# Designing a minibinder against an Hcp1 family protein

The target was an Hcp1 family type VI secretion system effector from Sphaerotilaceae, possibly a single domain of it. The site consisted of an exposed β-strand edge and a neighbouring, largely hydrophobic surface bordered by polar loops.

Target sequence: MPVARRHPLSTPEPEMNPMSSSGATSADMYLDLTLKRAGKVKGESVAAGHPSDIVVRGFSWGVGAAGDAVAGQATGRRSYRQLVITKGLDTASTALMSAVATNDEVRSAKLFLRKAGGEQEDYFCLTLEKARIASYDIEADADGTPVERVAMSFQKVSVEYKPQSGKGQSGGSHTFNDDLT

Starting binder, 65 residues: MDEDDDDDEEVYAYMYFNEGGGLIRFEYRVGNDLKIRVVPPEDEEELDEVFEEIFEEFEELARRR

Modelled complex:
């Protein structure tokens, strides 16, 4: 065995520059947001297919059947989580603040997921309509980087997933639609 | 007679993406089993499998009144 220290040989990113992270996300996610009064909220995306969309860092969403387990039966009532996205401070930030302050309706919010590396095709789309920005929060991380968290409630939701493996003969999308009004 | 017994099961699906991993975390139920799958989007077979199961739960939600 060599006498050199057992340094992991993965990456030699030394202590030279703290800016080595380019800020590129490990996945390509975009939000196309249109408000009823203010119109398209312009973010900073330059990606093909998503110009001026908001660049999204992370998200969460879910759905279930709200139920009373004590009664021993699932209810028919749907229980949707709000769509929550995280993003960096950008040109869309003040429009989002204004939308909360003026109670502007979200005409549509479309969250797109695309494989990293520029496959240029979105494989997942979550669409909210008749929605509202329920909260806007901004906090600086320990290193001083602003992180914004935006939560949206909605009356209509659509989900589309495009199968990726090509194993099924039907190449059609899976779709789900729900209208809570 | 057919699958009426399954109507007693609670349906829940949740997905989220953490910025630090490039992976999607899915938490969802199939029957009474809670499944947790962490999937790189490049694993096309696993991604298809997870969404197939989640969309089956979505169809169950759509059938409820």
């Amino acid at each position: 065995m060599p006498v050199a220290r057992r340094h992991p040989l993965s990456t030699p990113e030394p202590e030279m520059n703290p800016m080595s992270s380019s800020g590129a996300t490990s996945a390509d996610m975009y939000l196309d947001l249109t408000l009823k009064r203010a119109g398209k909220v312009k973010g900073e995306s330059v990606a093909a297919g998503h110009p001026s969309d908001i660049v999204v860092r992370g998200f969460s969403w879910g759905v279930g059947a709200a139920g009373d387990a004590v009664a021993g039966q699932a209810t028919g009532r749907r229980s949707y989580r709000q769509l929550v996205i995280t993003k960096g401070l950008d040109t869309a930030s003040t429009a989002l603040m204004s939308a909360v302050a003026t109670n502007d309706e979200v005409r549509s919010a479309k969250l797109f997921l695309r494989k990293a590396g520029g496959e240029q095709e979105d494989y997942f789309c979550l669409t909210l309509e008749k929605a509202r920005i329920a909260s806007y929060d901004i906090e600086a991380d320990a290193d001083g980087t602003p992180v914004e968290r935006v939560a949206m409630s909605f009356q209509k939701v659509s989900v589309e997933y495009k199968p990726q493996s090509g194993k099924g003969q039907s190449g059609g999308s899976h779709t789900f639609n729900d209208d809570l009004t | 007679m057919d699958e009426d017994d399954d109507d007693d099961e609670e349906v829940y699906a949740y997905m989220y993406f953490n910025e630090g991993g490039g992976l999607i975390r899915f938490e969802y139920r199939v029957g009474n089993d809670l499944k947790i799958r962490v999937v790189p989007p490049e694993d096309e077979e696993e991604l298809d499998e997870v969404f197939e199961e989640i969309f089956e739960e979505f169809e169950e939600l759509a059938r409820r009144r």

All structures and effects on binding here were computed by a prediction model, and none was measured.

At the start, the binder's first strand paired with the target's edge through backbone hydrogen bonds from Val11, Ala13, Met15 and Phe17 to target Ala65, Val63, Trp61 and Phe59, respectively. The binder's helix lay across the adjoining surface, which included target Phe124, Tyr161 and Phe176. Each design was built on the incumbent, the best binder up to that point, and compared with it. Replacements always refer to the binder.

## 1. Glu10Gln, Tyr14Asn and Glu44Pro

The variant with Glu10Gln, Tyr14Asn and Glu44Pro was expected to bind more weakly than the incumbent. In the first strand, Gln10 gained contact with target Ala65 and Ala74, while Asn14 gave up the tyrosine's contacts with target Ser60 and Trp61 and hydrogen-bonded to target Arg81. In the helix, Pro44 lacked the glutamate's salt bridge to target Lys115. The pose shifted, no single cause could be isolated, and the starting binder stayed.

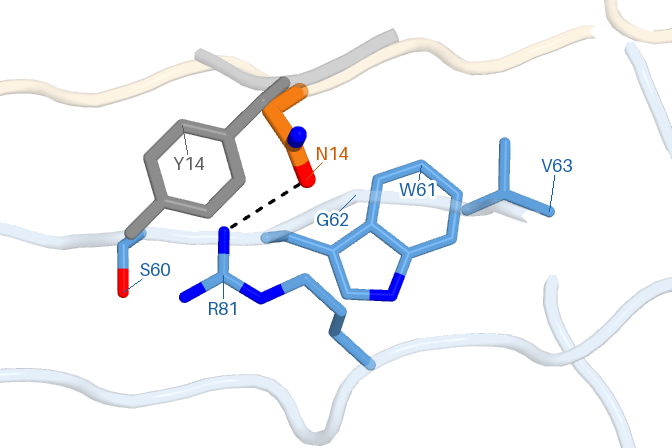
Tyr14Asn near target Ser60, Trp61 and Arg81, with the old side chain gray, the new one orange and target residues blue. Here and below, any dashes link polar atoms that lie close in one sampled model; the discussion ignores those that don't recur across predictions.

## 2. Arg64Met

Engineered into the incumbent, Arg64Met was predicted to preserve binding. The arginine, in the binder's C-terminal tail, had only grazed target Thr75 and Gly76, and methionine made no lasting contact. The charge apparently contributed little in this pose. The incumbent was retained.

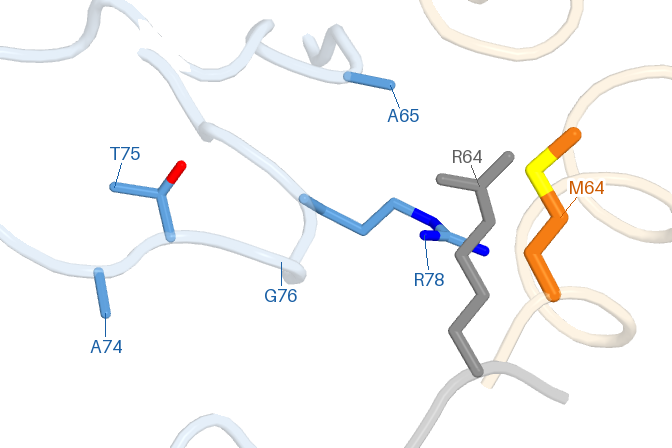
Arg64Met beside target Ala74, Thr75, Gly76 and Arg78.

## 3. Phe17Gly, Phe55His and Phe58Glu

With Phe17Gly, Phe55His and Phe58Glu, the binder lost a great deal of predicted affinity. Gly17 kept the strand's backbone bond to target Phe59 but had no ring to rest against target Ala27 and Met29. On the helix, Phe55 had covered target Val159, Tyr161 and Phe176, whereas His55 merely brushed target His174 and Thr175. Glu58 still reached target Phe176 but left Trp61 and Val63.

The pose moved and the design was dropped. Stripping nonpolar bulk from a hydrophobic surface was the likely cause, though each ring's share was unknown.

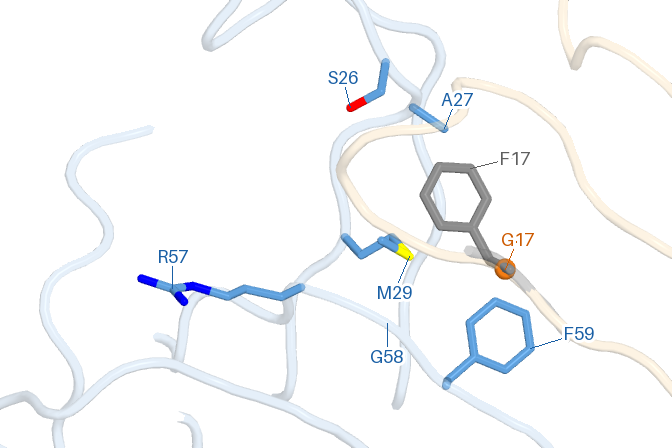
Phe17Gly with target Ala27, Met29, Gly58 and Phe59.

## 4. Glu44Pro, Phe55His and Leu61Tyr

Glu44Pro, Phe55His and Leu61Tyr yielded a binder modelled to grip the target far less firmly. All were in the helix, where Glu44 had paired with target Lys115, Phe55 had covered the hydrophobic surface and Leu61 had met target Val63 and Ala65. The variant could not be placed reliably, so its contacts were unknown, and it was discarded. Phe55His was shared with design 3, which made it a suspect without isolating it.

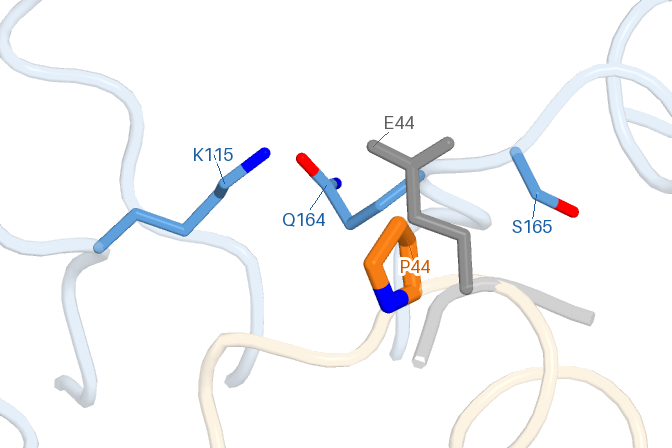
Glu44Pro beside target Lys115, Gln164 and Ser165.

## 5. Tyr14Glu, Ile24Leu and Arg64Lys

For Tyr14Glu, Ile24Leu and Arg64Lys together, predicted binding moved neither up nor down appreciably. Glu14 lost the hydrogen bond to target Ser60 and kept only faint contact nearby. In the second strand, Leu24 settled against target Phe59 and Tyr123, improving on the isoleucine's marginal contacts, while Lys64 stayed clear of the target. Either Tyr14 was dispensable or the leucine compensated for it. Nothing was carried forward.

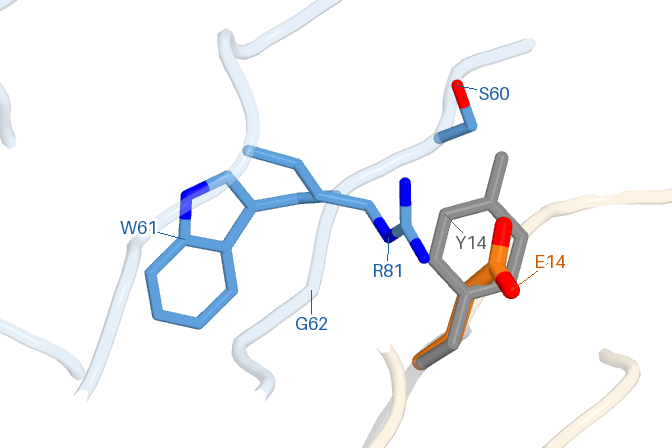
Tyr14Glu with target Ser60, Trp61, Gly62 and Arg81.

## 6. Glu44Asp

Glu44Asp was an affinity-neutral replacement in the model. Near the start of the helix, aspartate kept the salt bridge to target Lys115 and the contacts with target Gln164 and Ser165. A shorter acid apparently served equally well, and the incumbent stood.

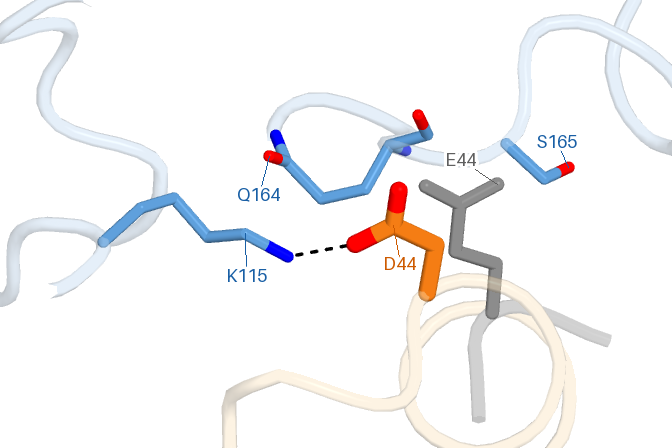
Glu44Asp near target Lys115, Gln164 and Ser165.

## 7. Asp7Val, Val11Ala and Met15Tyr

The variant carrying Asp7Val, Val11Ala and Met15Tyr was expected to bind less tightly. Position 7, in the N-terminal loop, made no stable contact either way, and Ala11 kept its backbone bond to target Ala65. Tyr15 also stayed paired, but lost the methionine's packing against target Phe59 and Phe124. As the pose shifted, binder Tyr14 lost packing too. A rigid, polar-tipped ring may have fitted less well than flexible methionine, although this was not tested alone. The design was set aside.

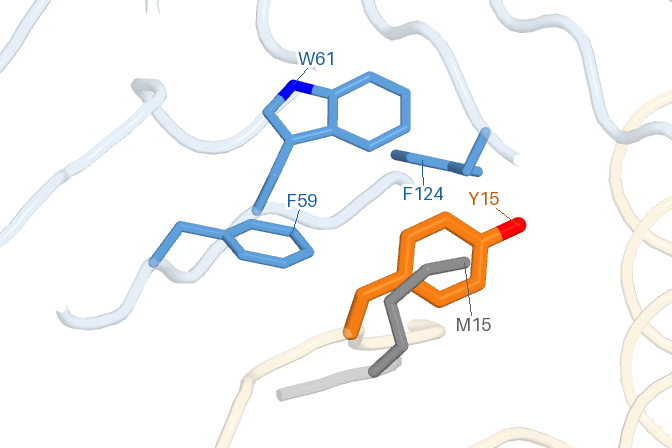
Met15Tyr with target Phe59, Trp61 and Phe124.

## 8. Glu45Lys, Phe58Ile and Arg64Gln

Introducing Glu45Lys, Phe58Ile and Arg64Gln loosened predicted binding. Reversing the charge at helix position 45 removed a salt bridge to target Lys167. Ile58 still met target Val63 and Phe176 but no longer reached Trp61, and Gln64 only skimmed target Arg78. The shifted pose gained a salt bridge from binder Glu9 to target Arg81, apparently too little to offset the losses. The incumbent remained.

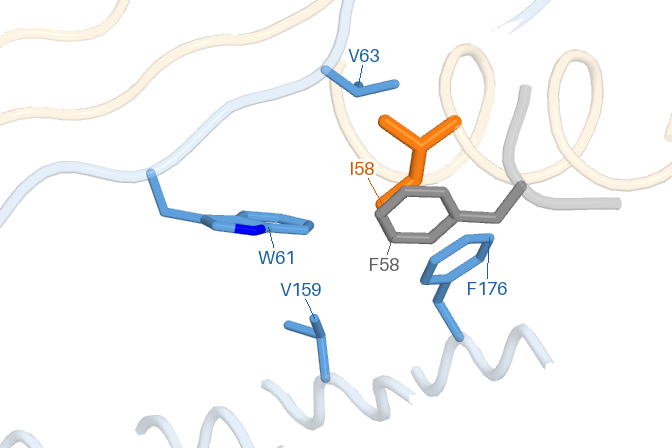
Phe58Ile among target Trp61, Val63, Val159 and Phe176.

## 9. Glu45Asn, Phe58Trp and Leu61Asp

The Glu45Asn, Phe58Trp and Leu61Asp variant lost much of its computed affinity. No dependable pose emerged, so only general chemistry could be offered for these helix replacements. Asparagine could not keep the salt bridge to target Lys167, tryptophan may have crowded the space beside target Trp61, and aspartate put a charge where leucine had met target Val63 and Ala65. None was kept.

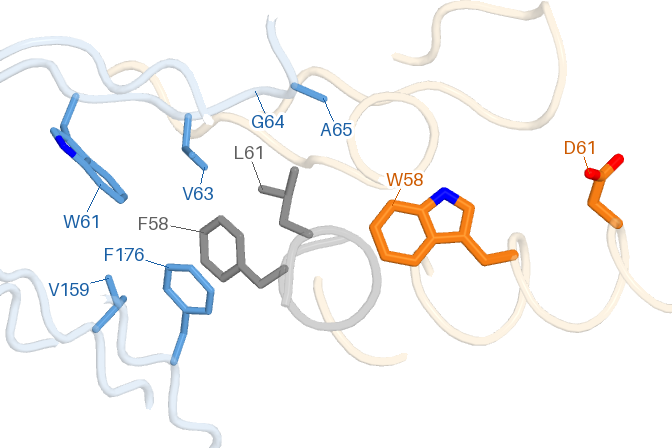
Phe58Trp and Leu61Asp, laid onto the earlier design's pose, with target Trp61, Val63, Ala65 and Phe176.

## 10. Glu9Tyr

Glu9Tyr yielded a binder predicted to grip the target more firmly. The glutamate, in the loop just before the first strand, had had no steady partner. In a shifted pose, tyrosine lay against target Gly64, Ala65 and Ala66 and hydrogen-bonded to the Gly64 backbone. These small residues leave the main chain accessible, which plausibly suited a flat ring able to hydrogen-bond. This design became the incumbent.

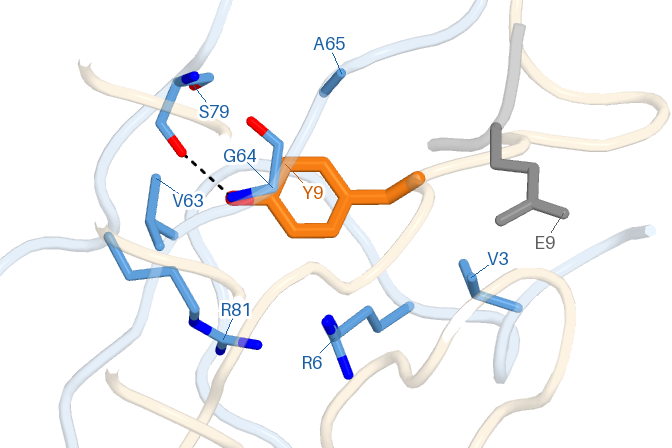
Glu9Tyr near target Val63, Gly64 and Ala65, with the old binder laid onto the new pose.

## 11. Val11Asn, Tyr14Val and Asn18Asp

With Val11Asn, Tyr14Val and Asn18Asp, all in the first strand, predicted binding moved upward. In the incumbent, Val11 had come to make only glancing contact with target Val63 and Gly64. Asn11 restored the backbone pairing with target Ala65 and added a hydrogen bond to the backbone of target Gly72. Val14 touched only target Gly62, much less than tyrosine had covered, and Asp18 lost a faint contact with target Arg57.

The pose shifted again. Binder Tyr9 left its earlier contacts to pair with the backbone of target Gly67 and rest on Ala69. Longer strand pairing was a plausible explanation, perhaps helped by valine's preference for strands, but no replacement could be credited individually. All were carried into the new incumbent.

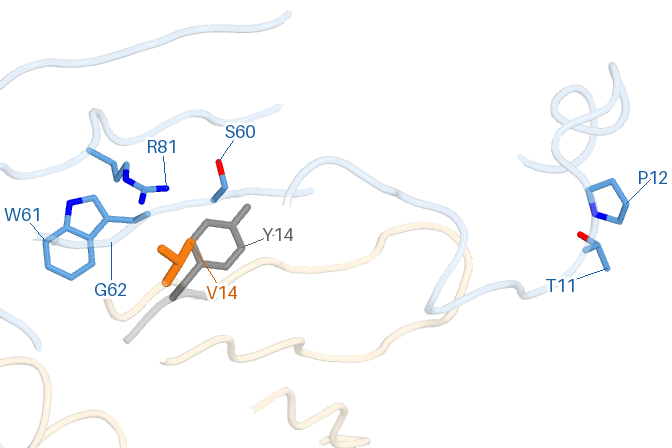
Tyr14Val with target Ser60, Trp61, Gly62 and Arg81.

## 12. Glu44Asp

On the new incumbent, Glu44Asp was again computed to be affinity-neutral. The helix kept its salt bridge to target Lys115 and its contacts with target Gln164 and Ser165, consistent with either acid sufficing. Glu44 stayed.

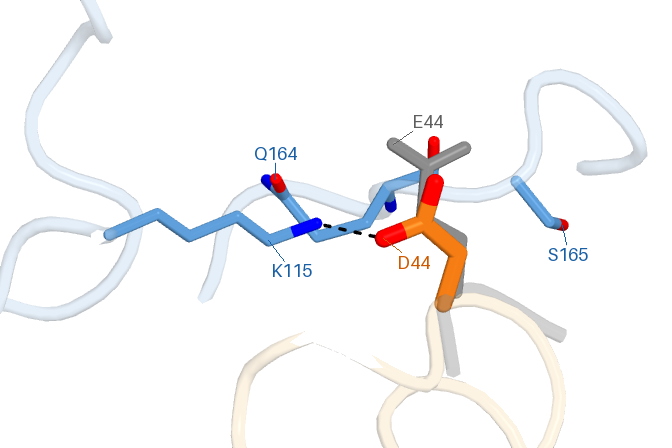
Glu44Asp with target Lys115, Gln164 and Ser165.

## 13. Ala62Lys

The Ala62Lys variant was expected to bind about as tightly as the incumbent. At the end of the helix, lysine kept alanine's contact with target Phe176, reached target Asp178 and hydrogen-bonded to the backbone of target Asn177. The cost of ordering and partly desolvating a flexible side chain may have cancelled these gains. It was not adopted.

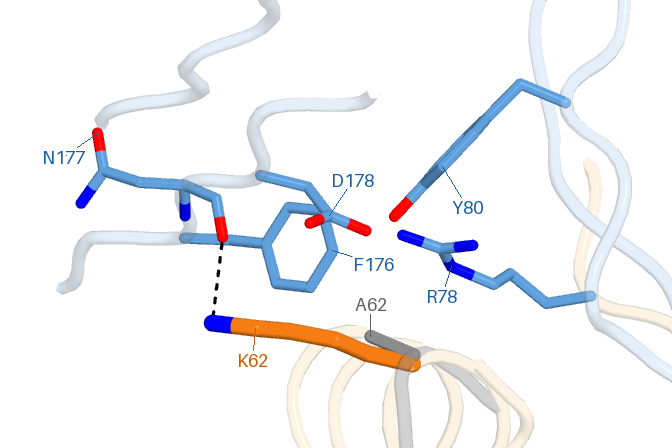
Ala62Lys beside target Phe176, Asn177 and Asp178.

## 14. Tyr16Glu, Glu44Asp and Phe58Leu

Engineered together, Tyr16Glu, Glu44Asp and Phe58Leu weakened modelled binding. In the first strand, Glu16 still touched target Ser60. In the helix, Asp44 kept its salt bridge, while Leu58 retained target Trp61 and Phe176 but lost Val63. Binder Glu10 also lost its salt bridge to target Arg81, and Asn11 its bond to target Gly72. Since Glu44Asp had been neutral alone, one or both aromatic losses were probably responsible. The incumbent held.

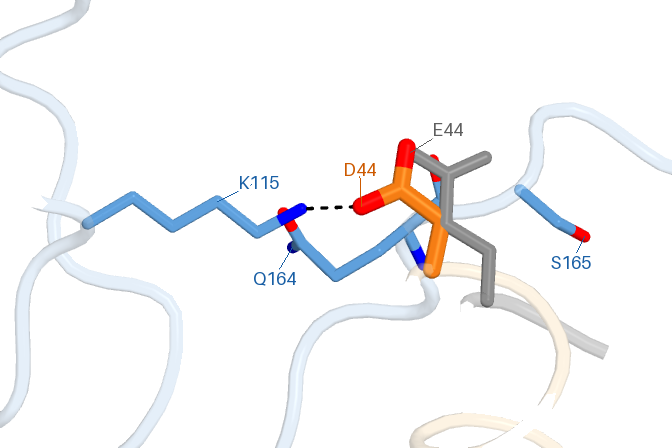
Glu44Asp next to target Lys115, Gln164 and Ser165.

## 15. Tyr12Leu

Tyr12Leu cost the binder a large amount of predicted affinity. The tyrosine, in the first strand, had touched the target only lightly, whereas leucine lay against target Val63, Gly64 and Ala65. However, Leu12 now paired with the backbone of target Val63 and Glu10 with Ala65, the former partners of binder Ala13 and Asn11. Binder Tyr9 lost its hold on target Gly67 and Ala69.

The strand appeared to have slipped by one residue, suggesting that Tyr12 had helped set its register despite little direct contact. The tyrosine was kept.

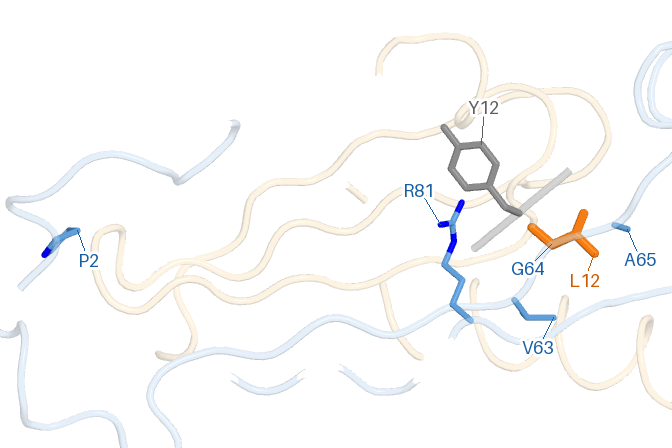
Tyr12Leu with target Val63, Gly64, Ala65 and Arg81.

## 16. Glu59Met

Glu59Met yielded a binder predicted to hold the target less firmly. Both side chains at this helix position rested on target Phe176, so the direct contacts did not explain the result. Binder Arg65 lost its salt bridge to target Asp178, though it also moved away from the like charge of target Arg78. A disturbed tail was one possible cause, and the replacement was rejected.

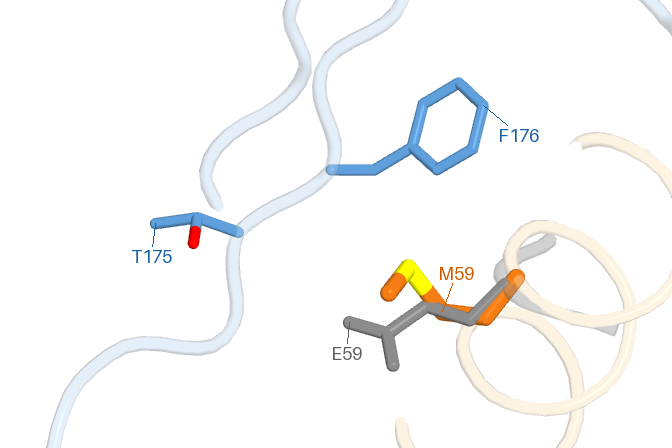
Glu59Met beside target Thr175 and Phe176.

## The final binder and what the target favored

Design 11 was the best overall, carrying Glu9Tyr, Val11Asn, Tyr14Val and Asn18Asp. It was predicted to bind far better than the starting binder, with a confidently modelled interface.

Final sequence: MDEDDDDDYENYAVMYFDEGGGLIRFEYRVGNDLKIRVVPPEDEEELDEVFEEIFEEFEELARRR

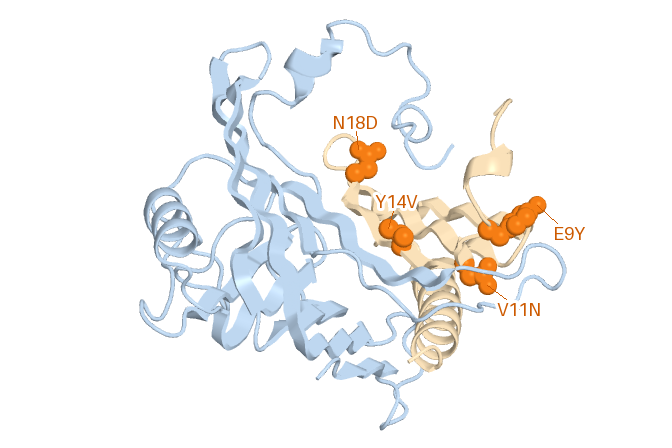
The final complex, with the target pale blue, the binder pale orange and side chains that differ from the start as orange spheres.

The predictions favored a long binder strand paired in register with the target's edge, from target Phe59 to Gly67. Tyrosine at binder position 9 gave the only gain traceable to one replacement, and Tyr12 appeared to protect the register. Asn11 offered a polar link to a target loop, while position 14 did not need a ring.

They also favored nonpolar side chains on the hydrophobic surface: binder Met15 against target Phe59 and Phe124, Phe17 against Met29, Phe55 and Phe58 around Phe176, and Leu61 against Val63. Evidence for these came from combined replacements. Binder Leu47, Phe51 and the hydrogen-bonding Asp48 all met target Tyr161 but were never varied.

At the rim, either acid at binder position 44 suited target Lys115, and glutamate was preferred to methionine at 59. Binder Arg64 seemed dispensable early on, but engaged the target loop from Ala74 to Arg78 in the final pose and was not retested. The predictions argued against shrinking the contacting aromatics of the helix or putting polar groups on its hydrophobic face, and against gaining local contacts at the expense of strand register.